# Swapping residues in a minibinder for F-box/LRR-repeat protein 15

The starting design was a 63-residue minibinder modelled against the N-terminal end of a Glomeromycetes F-box/LRR-repeat protein 15 sequence, possibly one domain of the full protein.

Target: MISDRGLCEIAQTCNKLEYLNISYCRSITDKSLITIAESCRNLQEFYFSEAYWITDKSISHILNSCTNLRSLDIVFSRGEIKDTDISSPNLKYFDISDNDIGDEVVEAVANTCYELEYLDLGGCGFITELSICNVIRFCPKLQHLELGFCDISDTTIKEIACSCLNLKHLDLDSCENISEKLLKRLDPSIHIENCDSTYEWSDSESNSDTSNHNDDKYSLTSNC

Starting binder: GGELDIRLLIIDKGDLRWDVYHVEDLVSLKLPIPHEDAVALVKKFPDKVIPENQEARDKLINN

Co-folded model of the target and the binder:
Amino acid sequence: MISDRGLCEIAQTCNKLEYLNISYCRSITDKSLITIAESCRNLQEFYFSEAYWITDKSISHILNSCTNLRSLDIVFSRGEIKDTDISSPNLKYFDISDNDIGDEVVEAVANTCYELEYLDLGGCGFITELSICNVIRFCPKLQHLELGFCDISDTTIKEIACSCLNLKHLDLDSCENISEKLLKRLDPSIHIENCDSTYEWSDSESNSDTSNHNDDKYSLTSNC
Amino acid sequence: GGELDIRLLIIDKGDLRWDVYHVEDLVSLKLPIPHEDAVALVKKFPDKVIPENQEARDKLINN
Repeated sequence: MISDRGLCEIAQTCNKLEYLNISYCRSITDKSLITIAESCRNLQEFYFSEAYWITDKSISHILNSCTNLRSLDIVFSRGEIKDTDISSPNLKYFDISDNDIGDEVVEAVANTCYELEYLDLGGCGFITELSICNVIRFCPKLQHLELGFCDISDTTIKEIACSCLNLKHLDLDSCENISEKLLKRLDPSIHIENCDSTYEWSDSESNSDTSNHNDDKYSLTSNC
Repeated sequence: GGELDIRLLIIDKGDLRWDVYHVEDLVSLKLPIPHEDAVALVKKFPDKVIPENQEARDKLINN
């Protein structure tokens, strides 16, 4: 496994780096990510699976120093991610799923990332519906939105309907307070994923069911 | 000084582009880099950065 020291040496040697994917590097801390932010200012895409020790300190550094950043994925951290400062207005892809993030992170995205096309907040159980609605309202270019296990209601669905006119994929896994009636008012081209709903994924049409104009299907009967 | 704690595999992708991986685990680390960074990496860590073949080694060492 690469350490902070090794990753820092790579970042300081490869200062024209535009893409970095690291996975399962459990010895990596904020130190390496801060060094990446300072050394690799041309970074456009950064993916870090199992970012166990990463906190908002280094995430803020990347989002402020790598101003050409368009994709950021920092998933499954045990570090505190309560607040971040963002100066990466070109961000189009942000995956911060399965993290205990604060509302301030979501608000920072809403206030800065107007070009956002993909947002995954799934499994972020401590953020409020107000913050989620704000990011939906101020990120109208969203095409893919993951809200599984988030504490949301029909209010969020209404905001999506008014604000996200380009939405193609919506994940509502384990969101129990959303009515089927309101979901049917969304653009039928949206592919909706949900679990534990009162309706199921069914091929209610027979083998020739292609009424789905944009490959949009909804309803599943599982406890996802 | 500057040390790498792993060995890196560096693969020629053509058009002055290179992919860098962990030698023993091709999924945990990926760095697509331009030629000048690949040359710098091999120069700084010659015992840790392993070109995929002799042709790749020749391209990186002769620059």

The binder's third strand lay along a target strand, with Leu31 resting on target Ile10, Leu17 and Leu20. Its first helix covered target Thr13 and Cys14, flanked by salt bridges to target Glu9 and Lys16, while its opening loop met the target's first residues.

Every structure and outcome here came from computer prediction, with nothing measured in a lab. Each mutant carried swaps in the binder and was compared with the reference, the best design up to that point.

## Ser28→Thr

Ser28, in a loop, made a backbone hydrogen bond with target Ser23. Threonine left predicted affinity about the same and was not kept. It had no consistent target contact, while binder Pro34 gained packing against target Lys16, possibly offsetting the loss.

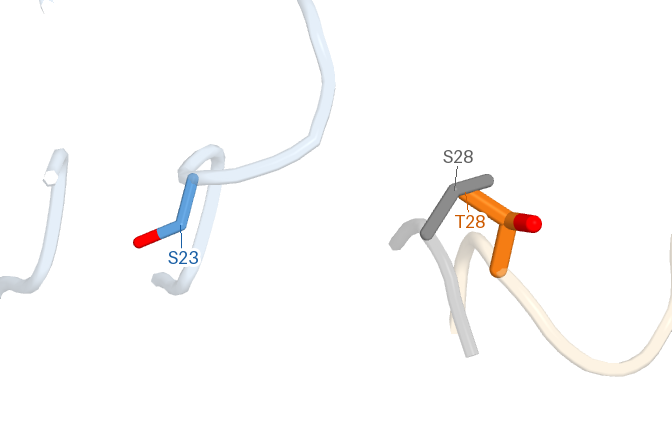
Ser28→Thr beside target Ser23, with the old side chain gray, the new one orange and the target blue. Here and below, any dashes link polar atoms that lie close in one sampled model; some don't hold up in repeat predictions, and the text doesn't count them.

## Lys44→Arg

Lys44, on the first helix, formed a salt bridge with target Glu9. The swap was expected to enhance affinity, and this mutant became the reference. Arginine kept the bridge and added a hydrogen bond to target Thr13, although binder Lys30 stopped packing against target Tyr19. Arginine's broad charged tip probably helped it span neighboring turns of the target helix.

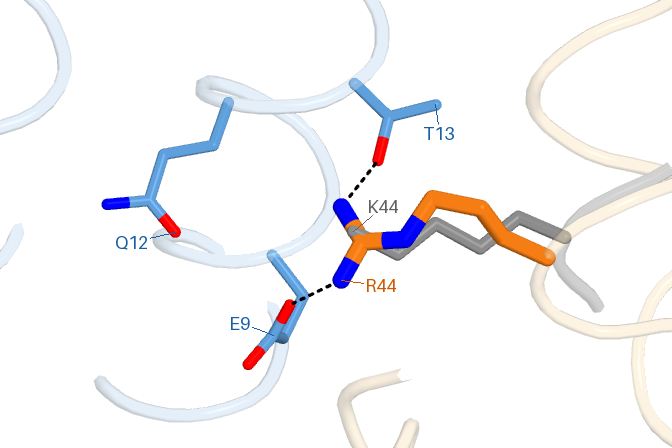
Lys44→Arg with target Glu9, Gln12 and Thr13.

## Ser28→Arg

In the new reference, Ser28 only grazed target Ile22, Ser23 and Cys25. Arginine here was expected to reduce affinity, so serine stayed. The mutant gained a hydrogen bond from Arg28 to the backbone of target Tyr24 and a salt bridge from binder Glu3 to target Arg5. These contacts did not explain the decline.

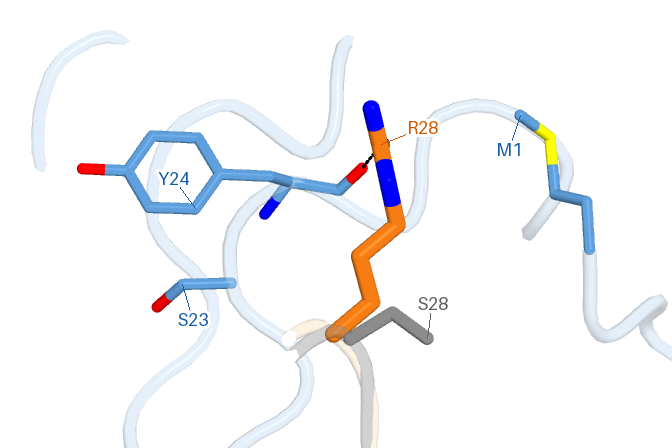
Ser28→Arg with target Met1, Ser23 and Tyr24.

## Ala40→Ile + Leu41→Lys

On the first helix, Ala40 brushed target Thr13, and Leu41 packed against target Thr13 and Cys14. The pair was expected to reduce affinity sharply and was dropped. The binder could no longer be placed reliably. Putting a charge where leucine had covered the target was a plausible cause, though crowding by isoleucine could have contributed.

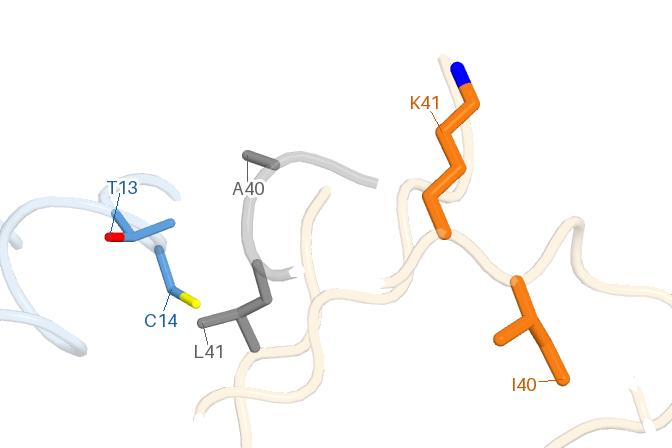
Ala40→Ile + Leu41→Lys laid onto the reference pose, with target Thr13 and Cys14.

## Leu26→Pro + Pro32→Lys

Loop residue Leu26 had no lasting target contact, while Pro32, in the third strand, leaned on target Tyr19. Together the swaps were expected to enhance affinity greatly, and both were carried forward.

Pro26 still made no regular contact. Lys32 kept the packing and formed backbone hydrogen bonds with target Glu18 and Tyr19. Elsewhere, binder Arg17 gained a salt bridge to target Glu18, and binder Lys30 and Pro34 settled against target Tyr19 and Lys16, respectively. Proline lacks a backbone NH, so replacing it probably let the strands pair more fully. Neither swap was tried alone, however, and Pro26 may have helped by shaping the loop.

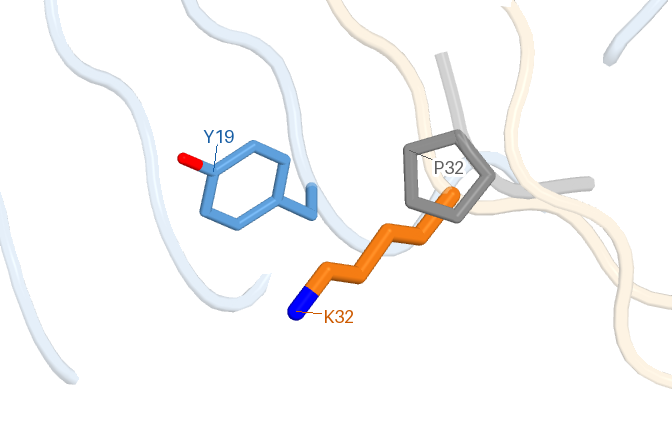
Pro32→Lys with target Tyr19.

## Glu3→Ser + His22→Glu

Glu3, in the opening loop, had no stable target partner, and His22, in the second strand, skimmed target Met1. Expected affinity hardly moved, and neither swap was kept. Ser3 lightly touched target Arg5 and Glu9, and Glu22 hydrogen-bonded to the backbone of target Met1. A bond to a potentially mobile chain end may have been worth little.

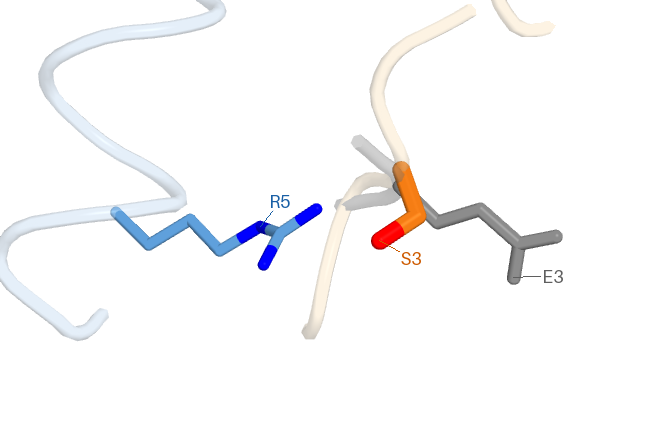
Glu3→Ser with target Arg5.

## His22→Glu + Glu24→Lys

His22 again started in faint contact with target Met1, while loop residue Glu24 had no consistent contact. This mutant was predicted to bind about as well as the reference, which stayed in place. The bond from Glu22 to the target's Met1 backbone reappeared, and Lys24 found no partner, suggesting that both positions were peripheral.

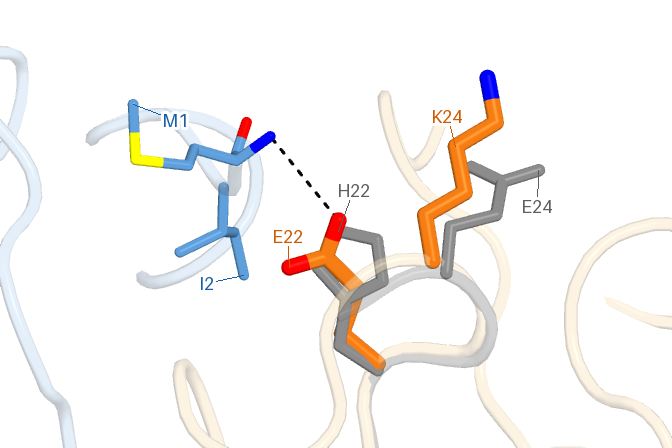
His22→Glu + Glu24→Lys with target Met1 and Ile2.

## Glu36→Arg + Leu41→Gln

Glu36, on the first helix, lay against target Lys16 and formed a salt bridge with it, while Leu41 covered target Thr13 and Cys14. A large reduction in affinity was expected, and the mutant was discarded. No dependable binding pose emerged. Arginine probably repelled the target lysine, and glutamine made a hydrophobic contact polar, so either could have been responsible.

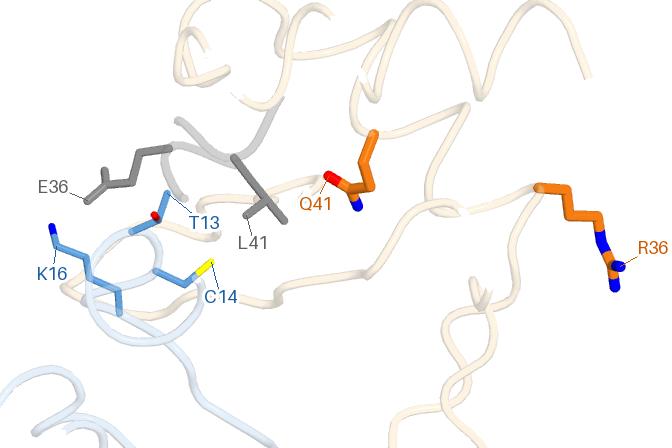
Glu36→Arg + Leu41→Gln laid onto the reference pose, with target Thr13, Cys14 and Lys16.

## Glu3→Ser

Glu3, still without a regular target contact, was now swapped alone. Predicted affinity was essentially unchanged, so glutamate remained. Ser3 grazed target Arg5 and Glu9, and binder Phe45 lost its packing against that same Glu9. These rearrangements apparently mattered little overall.

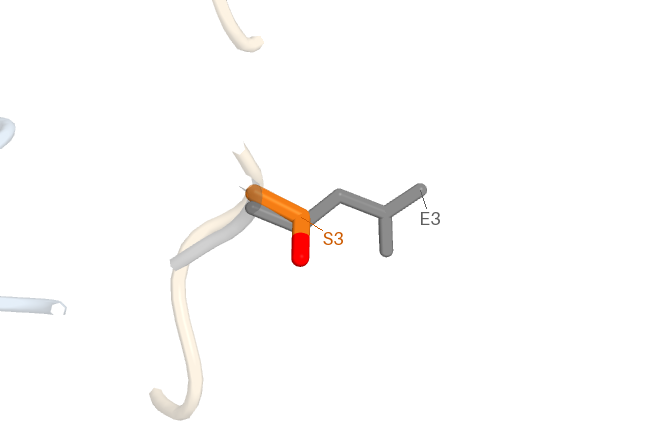
Glu3→Ser, with no target residue near enough to draw.

## Leu29→Pro

Leu29, in the loop just before the third strand, loosely touched target Ile2, Ile10, Leu20, Asn21 and Ile22. Proline was expected to enhance affinity and joined the reference. Pro29 packed against target Tyr19 and hydrogen-bonded to it through the binder backbone, and binder Leu31 gained packing with target Ile10. Binder Ser28 lost its backbone bond to target Ser23, and binder Lys30 its packing with target Tyr19. The rigid ring may have set a better path into the strand.

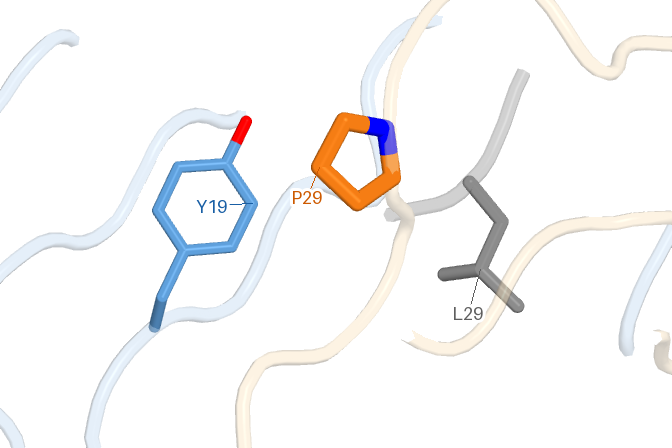
Leu29→Pro with target Tyr19, the old binder laid onto the new pose.

## Pro29→Leu + Lys59→Ile

Pro29 engaged target Tyr19, whereas Lys59, on the second helix, had no persistent target contact. This combination was expected to reduce affinity and was set aside. Leu29 returned to its loose contacts, the earlier interactions of binder Ser28 and Lys30 came back, and binder Ile6 lost its packing with target Met1. Ile59 found no target partner, so losing the proline was the likelier cause.

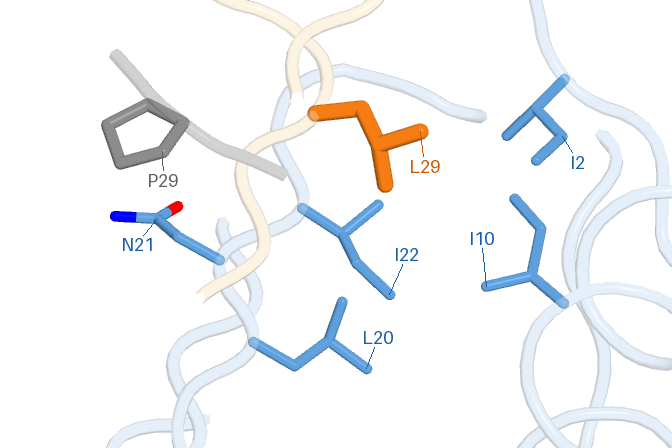
Pro29→Leu with target Ile2, Ile10, Leu20, Asn21 and Ile22, the old binder laid onto the new pose.

## Leu31→Gln + Ala40→Gln

Leu31 reached from the third strand to target Ile10 and Leu17, and Ala40 just met target Thr13. The glutamines were expected to reduce affinity substantially, and neither was retained. The binder shifted, with Gln31 against target Leu20 and Gln40 still only brushing target Thr13. Binder Ile6 came away from target Met1, and binder Asp37 lost its bond to the backbone of target Asn15. A polar amide probably suited the hydrophobic patch under position 31 poorly, though that swap was not isolated.

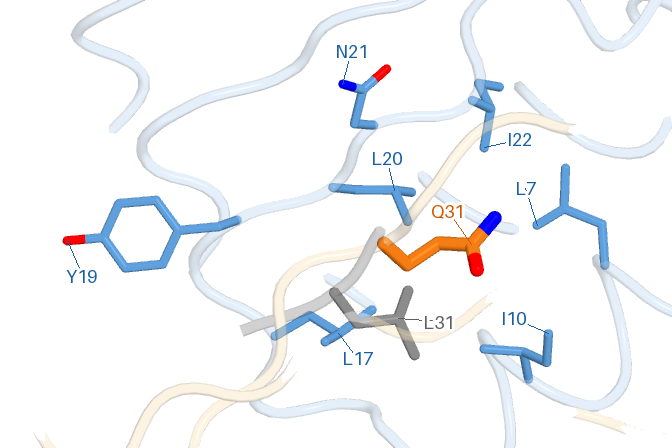
Leu31→Gln among target residues including Ile10, Leu17 and Leu20.

## Ile33→Glu

Ile33, also in the third strand, nestled against target Cys14 and Leu17. Expected affinity fell steeply, and isoleucine stayed. The prediction gave no trustworthy placement for the mutant. Burying a carboxylate against these nonpolar side chains would strip away its water with little in return, which probably explained the loss.

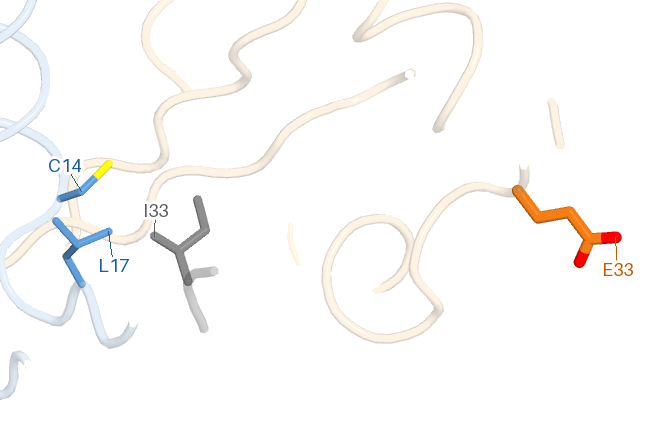
Ile33→Glu laid onto the reference pose, with target Cys14 and Leu17.

## Ala40→Val

Ala40 made only glancing contact with target Thr13. Valine was expected to leave affinity much as it was and was not adopted. It did pack against that threonine, so there seemed to be room for a modestly larger side chain but little reward for filling it.

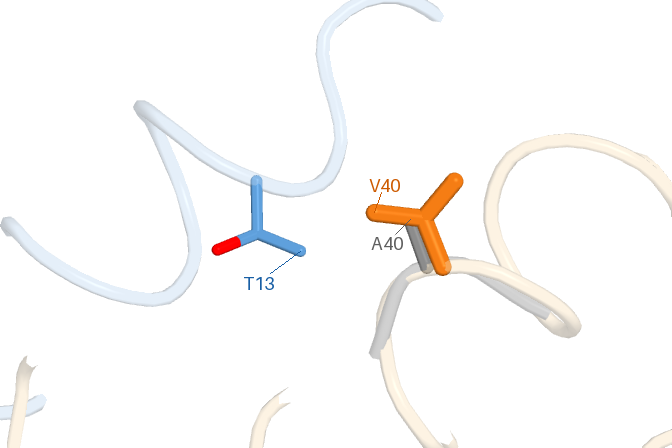
Ala40→Val with target Thr13.

## Glu3→Asn

In this reference, Glu3 skimmed target Gly6 and Glu9. Asparagine made no appreciable difference to predicted affinity, and the reference stood. Asn3 only grazed target Ser3, Gly6 and Glu9, consistent with a position on the fringe of the interface.

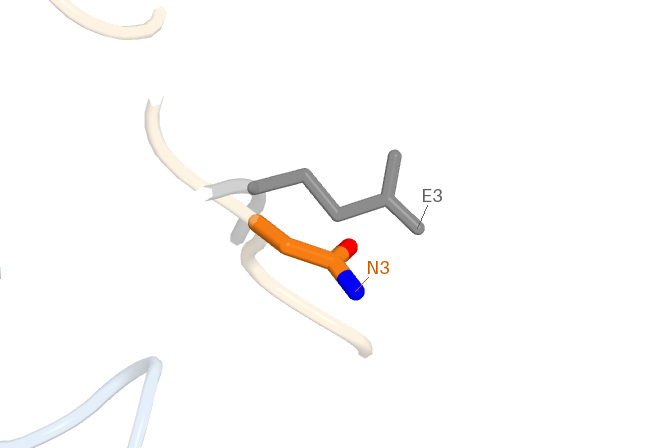
Glu3→Asn, with no target residue close enough to show.

## Leu41→Ala + Arg44→Glu

Leu41 sat on target Thr13 and Cys14, and Arg44 formed a salt bridge with target Glu9. Changing both was expected to reduce affinity severely, so both were left as they were. The mutant had no convincing pose. Alanine probably removed packing while glutamate turned attraction into repulsion, but their shares could not be separated.

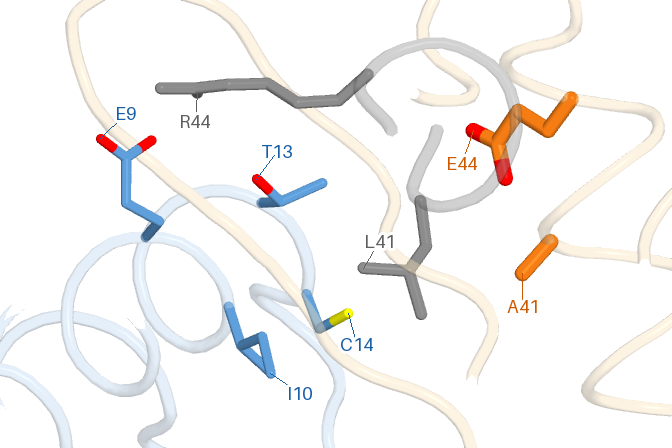
Leu41→Ala + Arg44→Glu laid onto the reference pose, with target Glu9, Ile10, Thr13 and Cys14.

## Lys30→Trp

Lys30, in the third strand, paired backbone to backbone with target Asn21. Tryptophan was expected to reduce affinity and was not kept. It preserved that pairing and added packing against target Ile2 and Cys25, but binder Pro29 lost its hydrogen bond to target Tyr19. Fitting the bulky ring may have disturbed the neighboring loop.

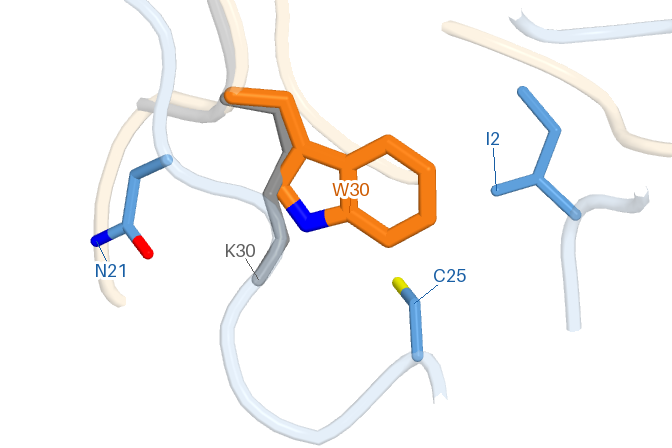
Lys30→Trp with target Ile2, Asn21 and Cys25.

## Leu26→Pro + Leu29→Pro + Pro32→Lys + Lys44→Arg

The best design carried these four swaps, which together were expected to enhance affinity greatly over the start. Its interface was predicted with confidence.

Final binder: GGELDIRLLIIDKGDLRWDVYHVEDPVSPKLKIPHEDAVALVKRFPDKVIPENQEARDKLINN

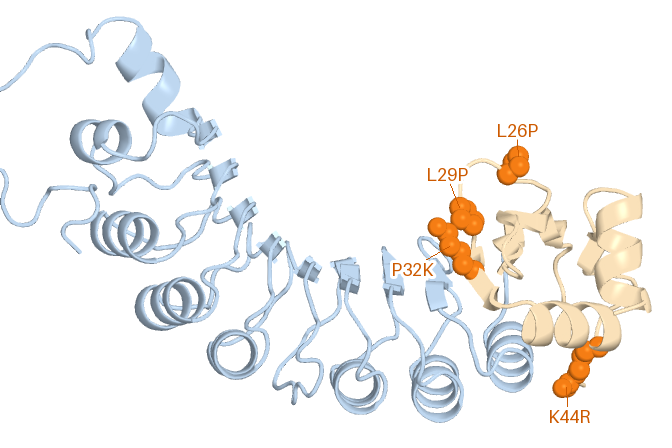
The final complex, with the target pale blue, the binder pale orange and side chains that differ from the start as orange spheres.

## What this target wants from a binder

The predictions favored a binder strand with its backbone free to pair with target Glu18, Tyr19 and Asn21. Proline suited position 29, just before that strand, while the large gain came with lysine replacing proline at 32, alongside proline at 26. Hydrophobic side chains were preferred at 33 and probably 31, covering target Ile10, Cys14 and Leu17.

On the binder's first helix, the favored arrangement put acidic Glu36 and Asp37 by target Lys16, leucine at 41 over target Thr13 and Cys14, and arginine at 44 opposite target Glu9. Every mutant lacking Leu41 fared far worse, although each carried a second swap. Binder Leu4, Asp5, Ile6 and Arg17 also made contacts but were never varied.

The predictions argued against polar or charged groups on the hydrophobic contacts, reversed charges at the helix's salt bridges, arginine at 28 and tryptophan at 30. Extra contacts at the rim, as at binder positions 22 and 40, brought no clear gain in expected affinity.